Engineer: This site on protein GrpE from Eubacteriales mixes hydrophobic side chains with charged ones and exposed backbone, across helices, strands and loops. How does a nanobody cover the greasy parts while satisfying the polar ones?

The target sequence is: MENNTPVDKNKEISQETFEPALEKKAEEGTKTEEITEKGETTEMVNIEELKRQYDEQLKRSDEYYQRLIRMQADFENYRRRVGKEKEELLKFAAEDLIVKLLPVLDNFERALVAPNEDNQNTSKFKEGIEMIYRQFIDVLVKEGLSIIPTVGQQFDPVNHEVILQEEIEGQPDNNIIEELRRGYFFKGKVIRPAWVKVARSGKS

The starting nanobody is: QVQLVESGGGLVQAGGSLRLSCAASGFTSRYYAMAWYRQAPGKEREWVAAIITKSNNTKYADSVKGRFTISRDNAKNTVYLQMNSLKPEDTAVYYCYVQFFLNYWGQGTQVTVSA

Co-folded model of the target and the binder:
């Protein structure tokens, strides 16, 4: 019961159970001597049965080899497919976290652009926070974050969302004149459109 | 630490020219866009021109198109506004603006065009 070695599934290394040595001598003993008798008949029968078993093993070996080749090809195809799926998953694995961090980036922006209260200690502290913010942004940029350009761009409904519009003479129609909230790409995908103010060149 | 310093403003007669400069320091990576805005007395700040850093594409307000040219010098981290054929209505404080992960403004430089 216990000597049934479950770890020995490679007991089928039992490829070694084949009889390689007998293959070459199967025909040799029967040639010229056996003219009569039982000895000849018995010997011929044994040799023929051995050759038949040998041929059967060769056929089985070829069938296993053909299966092995097919299995290798299937496994290579499977590995390639899984590798592509893994790459796609890793490419966008951080997206949900990045989206949740955007309000934190907004809060940094709000704090850092707010007017100083004419306090030298507050100004120096704010400079230190800006340096930390820049380090944080650099990390996110290395992961694939980038801002959506706004000022000077024509409005694009894929990248931008109009929040305000203003009739202004001398401005190109639908030109972005102010950014109201930062928009972001992640690895080329819009994860949040920018909020913009656009110019309207009149009531047309 | 990012700083924008405008220069080149002054008093000029109508039809004259001025060249504004905006020196940007403290940027270690490419900013996305640079622009000029202006604010005349009693008016709201208005956009004048922009240059997109990556493509060097430029855009202008219709009121200055053909007269003003925005350009940049990457080696000096400086953006220029060449203002030609100046008119009294171009009188304003001109502000440099840089879009990066924060939006940065310069202190402004006065341009006055006398009739």
């Amino acid at each position: 019961m216990e000597n049934n070695t479950p770890v020995d599934k490679n007991k089928e290394i039992s490829q070694e159970t084949f009889e390689p040595a007998l293959e070459k001598k199967a025909e040799e003993g029967t040639k010229t001597e056996e003219i009569t008798e039982k000895g000849e008949t018995t010997e011929m029968v044994n040799i023929e049965e051995l050759k038949r078993q040998y041929d059967e093993q060769l056929k089985r070996s070829d069938e296993y080899y053909q299966r092995l080749i097919r299995m290798q090809a299937d496994f290579e195809n499977y590995r390639r497919r899984v590798g592509k799926e893994k790459e796609e998953l890793l490419k966008f694995a951080a997206e949900d976290l990045i989206v949740k961090l955007l309000p934190v980036l907004d809060n940094f922006e709000r704090a850092l652009v707010a007017p100083n209260e004419d306090n030298q200690n507050t100004s120096k502290f704010k400079e230190g926070i800006e340096m930390i913010y820049r380090q944080f942004i650099d990390v996110l940029v290395k992961e694939g974050l980038s801002i959506i350009p706004t000022v000077g761009q024509q409005f694009d409904p894929v990248n931008h969302e109009v929040i305000l519009q203003e009739e202004i003479e001398g401005q190109p129609d639908n030109n972005i004149i102010e950014e109201l909230r930062r928009g972001y790409f992640f690895k080329g995908k819009v994860i949040r459109p920018a909020w913009v103010k656009v110019a309207r060149s009149g009531k047309s | 630490q990012v700083q924008l310093v405008e220069s080149g403003g002054g008093l000029v007669q109508a039809g004259g020219s001025l060249r504004l400069s905006c020196a940007a320091s403290g940027f270690t990576s490419r900013y996305y866009a640079m622009a000029w805005y202006r604010q005349a007395p009693g008016k709201e700040r208005e956009w004048v021109a922009a240059i997109i850093t990556k493509s060097n594409n430029t855009k202008y307000a219709d009121s200055v198109k053909g007269r003003f040219t925005i350009s940049r010098d990457n080696a000096k981290n400086t953006v220029y506004l060449q203002m030609n054929s100046l008119k009294p209505e171009d009188t304003a404080v001109y502000y440099c603006y840089v879009q990066f992960f924060l939006n940065y403004w310069g202190q402004g430089t006065q341009v006055t065009v006398s009739a």

Analyst: We can take it design by design, comparing each with the parent sequence, meaning the best so far. The structures and binding outcomes are all computed, not measured. Numbering runs sequentially along each chain, without an antibody scheme, and every substitution is in the binder.

Engineer: Is Tyr32Asn, in CDR1, tolerated without loss of affinity?

Analyst: No, affinity is predicted to fall, so Tyr32 stays. Its ring rests against Ile147 on a target strand, and a small polar amide is probably a poor partner for that hydrocarbon. The variant has no reliable pose from which to read new contacts.

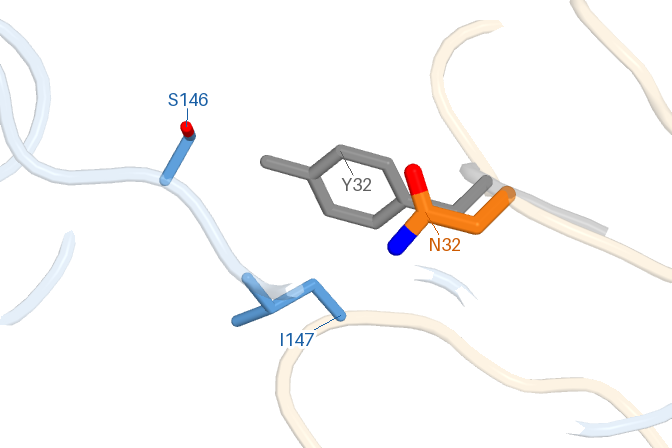
Tyr32Asn beside target Ser146 and Ile147, with the old side chain gray, the new one orange and target residues blue. In every panel, a dashed line is a polar contact in that particular model; the text counts only contacts that most of the models share.

Engineer: Is the neighbouring Ala33Leu variant worth pursuing?

Analyst: Yes, it is predicted to bind better and becomes the parent sequence. Alanine only grazes target Val151, whereas leucine lies against both Pro149 and Val151, plausibly filling space over this nonpolar loop. Binder Trp47 also gains contact with Val151, although binder Lys59 loses its hydrogen bond to target Gln154.

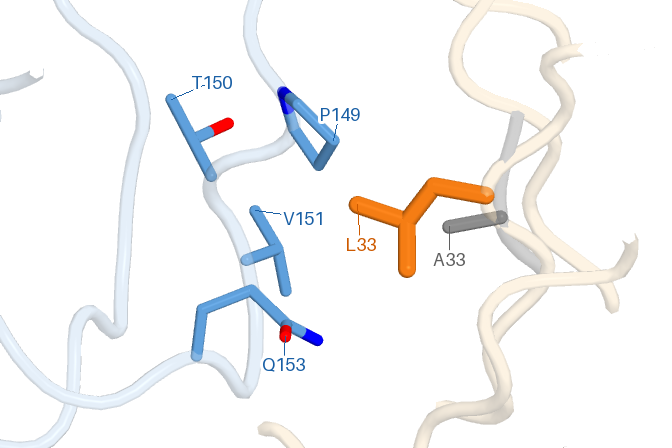
Ala33Leu with target Pro149, Thr150, Val151 and Gln153.

Engineer: What is your best estimate for Ala50Leu, in CDR2: does it strengthen, weaken or preserve binding?

Analyst: It weakens binding greatly, by this estimate, and is dropped. Ala50 just brushes target Val151, Gly152 and Gln153, and with leucine no dependable complex emerges. I infer that a light contact here does not mean there is room to spare.

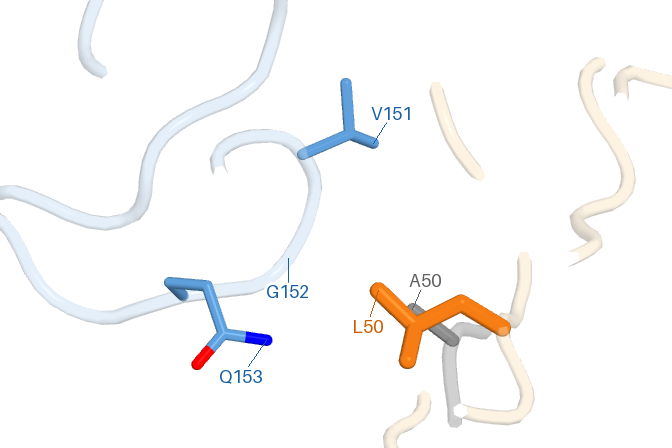
Ala50Leu with target Val151, Gly152 and Gln153.

Engineer: How would you characterise the impact of Leu102Ile, in CDR3, on the bound state?

Analyst: The modelled bound state is strongly stabilised, and Ile102 is carried forward. Both isomers sit against Glu109, Leu112 and Tyr133 on the target's helices, so the contacts don't explain the gain. Isoleucine branches closer to the backbone, which might suit this parent's loop shape.

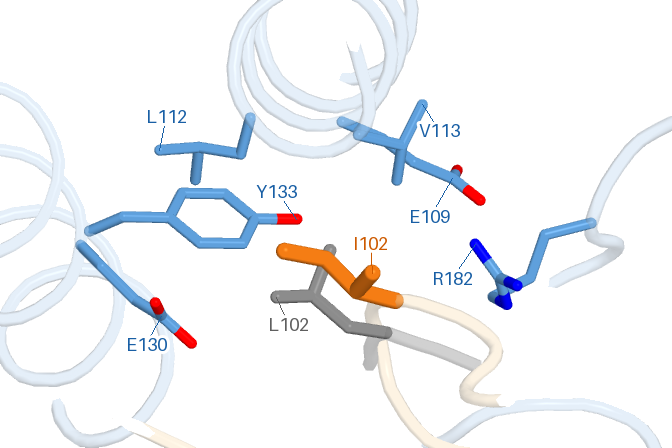
Leu102Ile among target Glu109, Leu112, Val113 and Tyr133.

Engineer: Is Leu33Trp/Phe101Met tolerated, changing CDR1 and CDR3 together?

Analyst: No, predicted affinity drops sharply, and neither is kept. In the parent, Leu33 touches target Val151, while Phe101 nestles among target Ile137, Val141, Ile147 and Tyr184. The variant cannot be placed with confidence. Tryptophan may crowd the loop, or methionine may replace the ring poorly, but the pair cannot be separated.

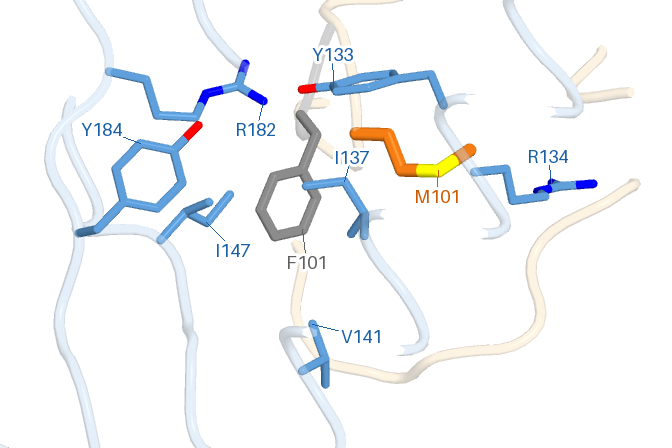
The Phe101Met substitution with target Ile137, Val141, Ile147 and Tyr184.

Engineer: Is Phe100Glu, in CDR3, worth pursuing for binding?

Analyst: Not for binding, which is predicted to be about the same, so Phe100 remains. Glutamate keeps the backbone hydrogen bond to target Arg182 and adds a salt bridge with target Arg134. Binder Tyr104 also bonds to Arg134, while Ile102 loses contact with target Glu109. The salt bridge may merely repay the cost of stripping water from the charges.

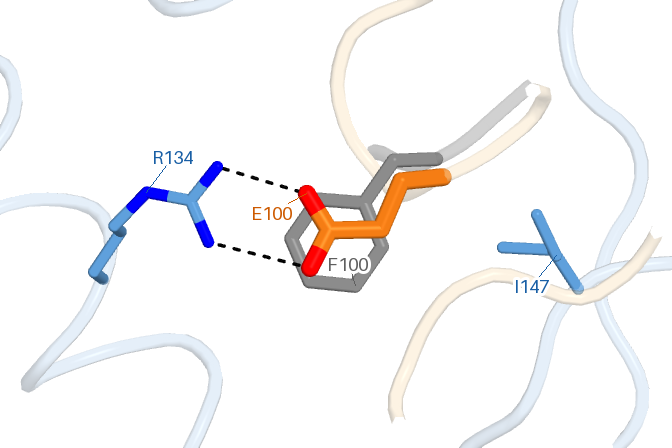
Phe100Glu with target Arg134 and Ile147.

Engineer: Would you estimate that Tyr32Val strengthens, weakens or preserves binding?

Analyst: It strengthens it, by this estimate, and Val32 joins the parent sequence. Tyrosine lies against target Ser146 and Ile147, whereas valine touches Ile147 and Pro149. Taken with the asparagine result, this suggests that the position needs a nonpolar surface and that a compact one suits it better than a ring.

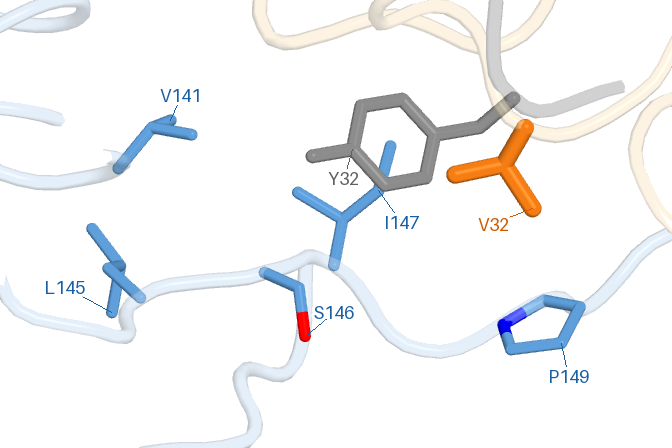
Tyr32Val with target Ser146, Ile147 and Pro149.

Engineer: What does Phe101Tyr/Ile102Met do to the bound state?

Analyst: It is essentially unaltered in the prediction, and the parent stands. Tyr101 keeps the backbone hydrogen bonds to target Tyr133 and Arg182 and still touches Ile137, but gives up Val141, Leu145, Ile147 and Tyr184. Met102 retains isoleucine's partners, and binder Gln99 loses its bond to the backbone of target Thr150. The ring's wider contacts may be dispensable, though one substitution could be offsetting the other.

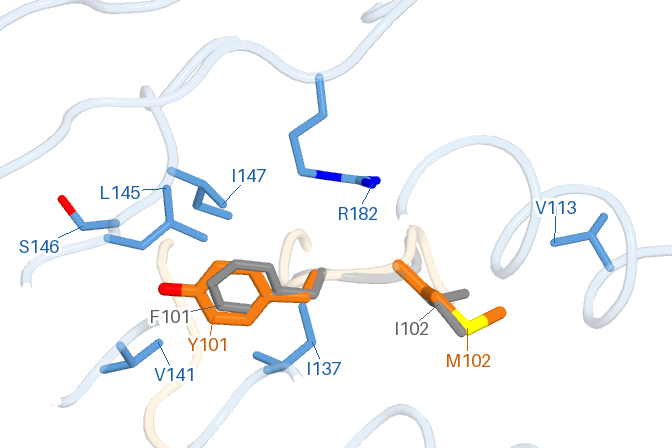
Phe101Tyr/Ile102Met with target Val113, Ile137, Val141, Ile147 and Arg182.

Engineer: Can CDR1 take Arg30Asn without loss of affinity?

Analyst: Yes, predicted affinity is about unchanged, though without a gain Arg30 stays. Arginine forms a salt bridge with target Asp138 and leans on Val141, while asparagine makes no lasting contact. Binder Phe101 also loses its backbone bond to target Arg182. As at position 100, a salt bridge appears to be worth little on balance.

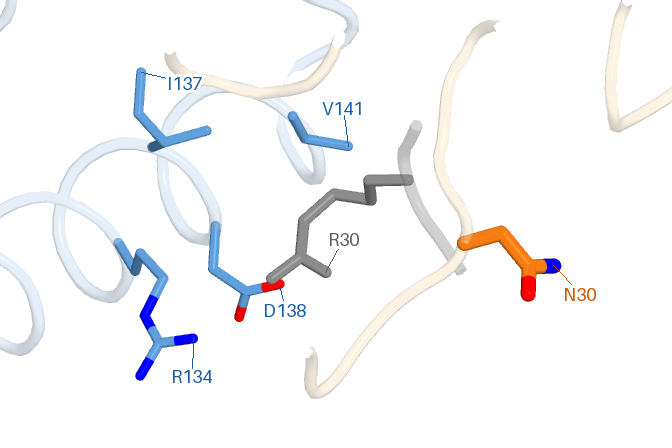
Arg30Asn with target Arg134, Asp138 and Val141.

Engineer: Is the Ala50Trp variant worth pursuing?

Analyst: No, it is expected to bind far worse, and alanine is retained. The methyl group skims target Val151 and Gly152, and the tryptophan variant finds no trustworthy pose. With both leucine and tryptophan faring badly, crowding against this target loop is the likely cause.

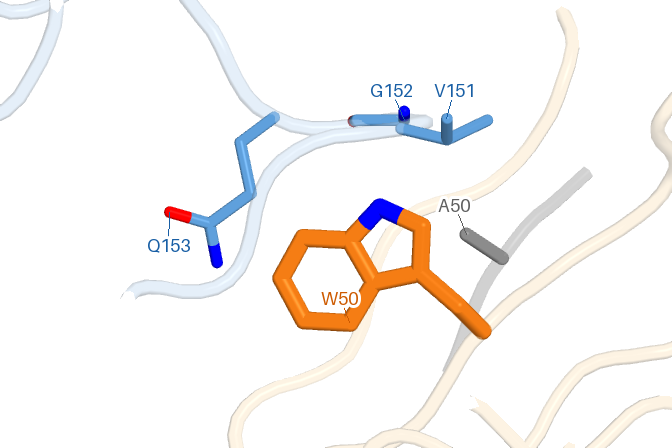
Ala50Trp with target Val151, Gly152 and Gln153.

Engineer: Your best estimate for Ile102Asn: stronger, weaker or preserved binding?

Analyst: Much weaker, by this estimate, so Ile102 stays. Asparagine still reaches target Glu109 and Tyr133 but loses Leu112. It probably puts an amide where the helices favour hydrocarbon, with no new hydrogen bond in compensation.

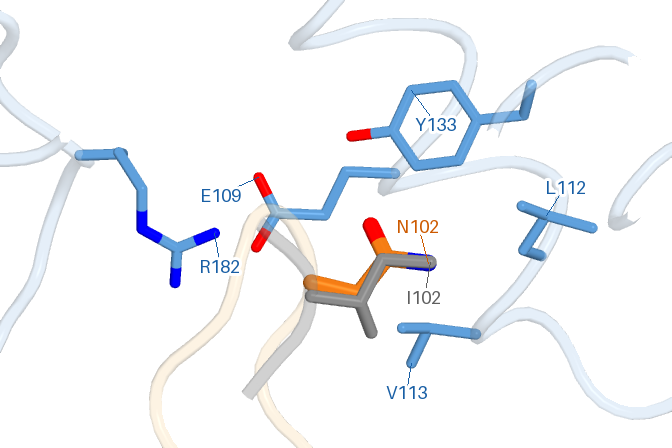
Ile102Asn with target Glu109, Leu112, Val113 and Tyr133.

Engineer: How does Ile52Leu/Phe101Thr, in CDR2 and CDR3, affect the bound state?

Analyst: The computed bound state is stabilised, and both enter the parent sequence. Leu52 touches target Pro149 and Gln153, as isoleucine does. Thr101 lies against target Tyr133 and Ile137 and keeps the backbone bond to Arg182, but gives up the one to Tyr133 and the ring's other contacts.

Nearby, binder Phe100 gains target Arg134, Ile102 trades target Tyr133 for Val113, and Gln99 loses its bond to the backbone of target Thr150. CDR3 may be settling differently around a smaller residue, but neither substitution can be credited alone.

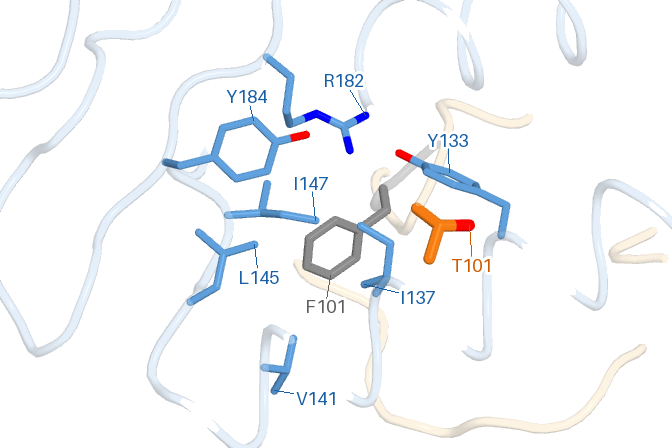
The Phe101Thr substitution with target Tyr133, Ile137, Ile147 and Arg182.

Engineer: Is the reversion Ile102Leu tolerated in this parent?

Analyst: Yes, with predicted affinity about level, and Ile102 is kept. Leucine holds on to target Glu109 and Leu112 and exchanges Val113 for Tyr133. Binder Gln1, Phe100 and Thr101 lose their packing against target Glu127, Arg134 and Tyr133, respectively. Isoleucine's earlier advantage therefore seems to depend on the surrounding sequence.

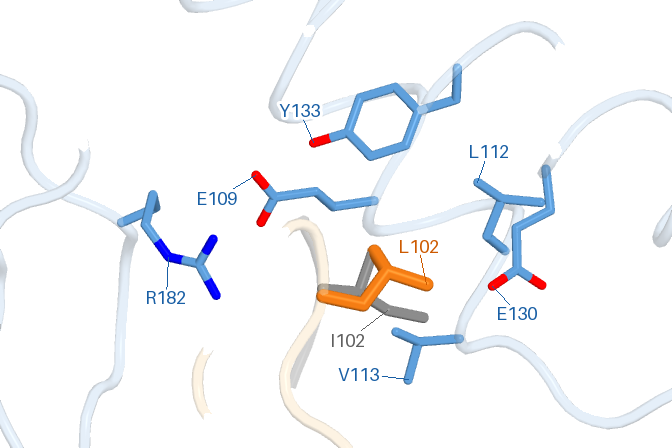
Ile102Leu with target Glu109, Leu112, Val113 and Tyr133.

Engineer: Is the reversion Leu33Ala worth pursuing?

Analyst: No, it is predicted to bind worse, so Leu33 remains. Alanine loses steady contact with target Pro149 and Val151, while binder Trp47 leaves Val151 and Phe100 leaves target Arg134. Binder Gly26, Lys59 and Gln99 gain hydrogen bonds, which apparently cannot make up for the lost packing. Both directions of this swap favour leucine.

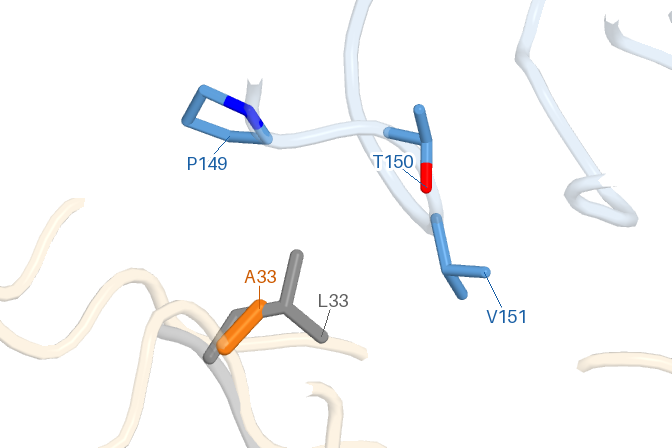
Leu33Ala with target Pro149, Thr150 and Val151.

Engineer: Do you expect Gln99Met, in CDR3, to strengthen, weaken or preserve binding?

Analyst: It weakens it, by this estimate, and is set aside. Glutamine hydrogen-bonds to target Thr150, Glu179 and the backbone of Ile148. Methionine instead rests against target Ile147, Pro149 and Arg182. It is similar in size but cannot replace the amide's bonds, which probably leaves those polar groups unsatisfied.

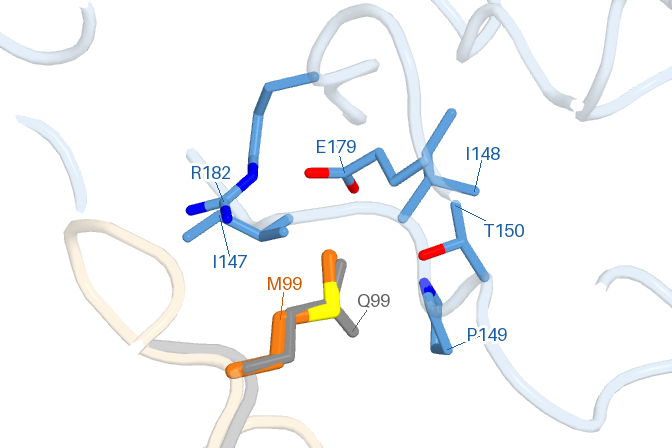
Gln99Met with target Ile147, Ile148, Pro149, Thr150, Glu179 and Arg182.

Engineer: How would you characterise the bound state with Phe27Tyr, in CDR1?

Analyst: It is much the same in the model, and Phe27 is retained. Phenylalanine lies against target Arg134, whereas tyrosine has no consistent target contact. That suggests this contact contributes little.

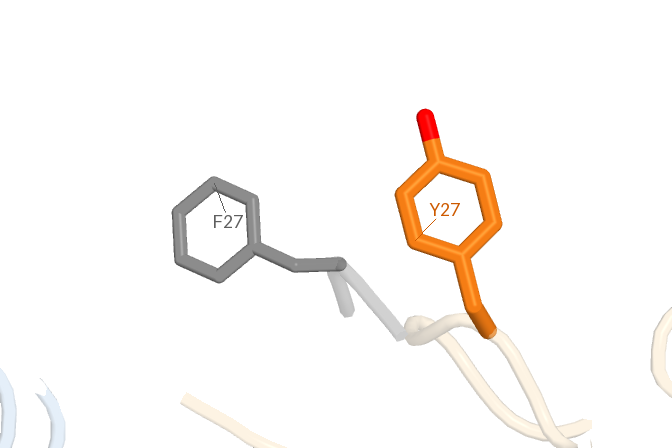
Phe27Tyr, with the old binder laid onto the new pose and no target residue close enough to be drawn.

Engineer: Is Asn103Tyr, in CDR3, tolerated without loss of affinity?

Analyst: No, the predicted loss is large, and Asn103 stays. Its amide hydrogen-bonds to target Glu179 and Arg182, and with tyrosine there is no convincing pose. The ring probably cannot reproduce those short-range bonds and may also be too bulky.

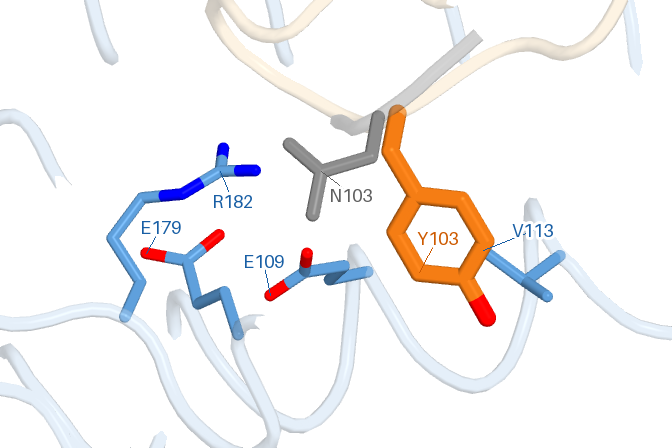
Asn103Tyr with target Glu109, Val113, Glu179 and Arg182.

Engineer: Which design comes out best overall?

Analyst: The one carrying Tyr32Val/Ala33Leu/Ile52Leu/Phe101Thr/Leu102Ile. It is predicted to bind far better than the start, with a confidently modelled interface.

Its sequence is: QVQLVESGGGLVQAGGSLRLSCAASGFTSRYVLMAWYRQAPGKEREWVAAILTKSNNTKYADSVKGRFTISRDNAKNTVYLQMNSLKPEDTAVYYCYVQFTINYWGQGTQVTVSA

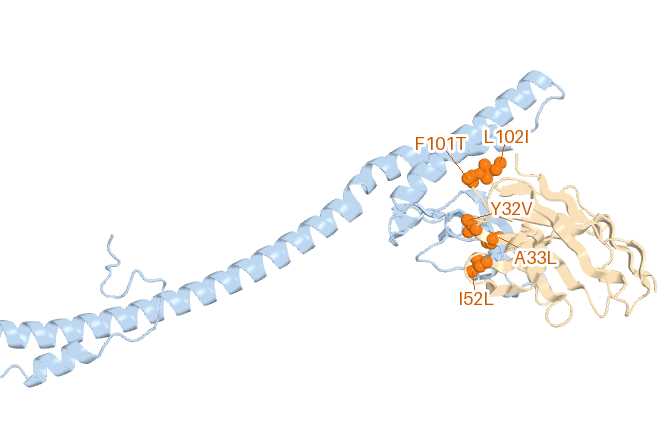
The whole final complex, with the target pale blue, the binder pale orange and side chains that differ from the start as orange spheres.

Engineer: So what does this target want from a binder?

Analyst: The predictions favour modest aliphatic side chains over target Ile147, Pro149 and Val151, with valine at binder position 32 and leucine at 33. Framework Tyr37 and Trp47, along with Tyr97, also cover Val151, though they are not varied here. Against the target's helices around Leu112, position 102 is best kept hydrophobic, with isoleucine or, in the later parent, leucine. Position 101 needs no ring, since threonine serves when paired with Leu52.

Between these patches, the predictions favour the amides of binder Gln99 and Asn103, which bond to target Glu179 and also to Thr150 and Arg182, respectively. Salt bridges from positions 30 and 100 bring no clear predicted benefit. They argue against enlarging Ala50, trimming Leu33 to alanine, putting asparagine at 32 or 102, and trading either bonding amide for a greasy or bulky side chain.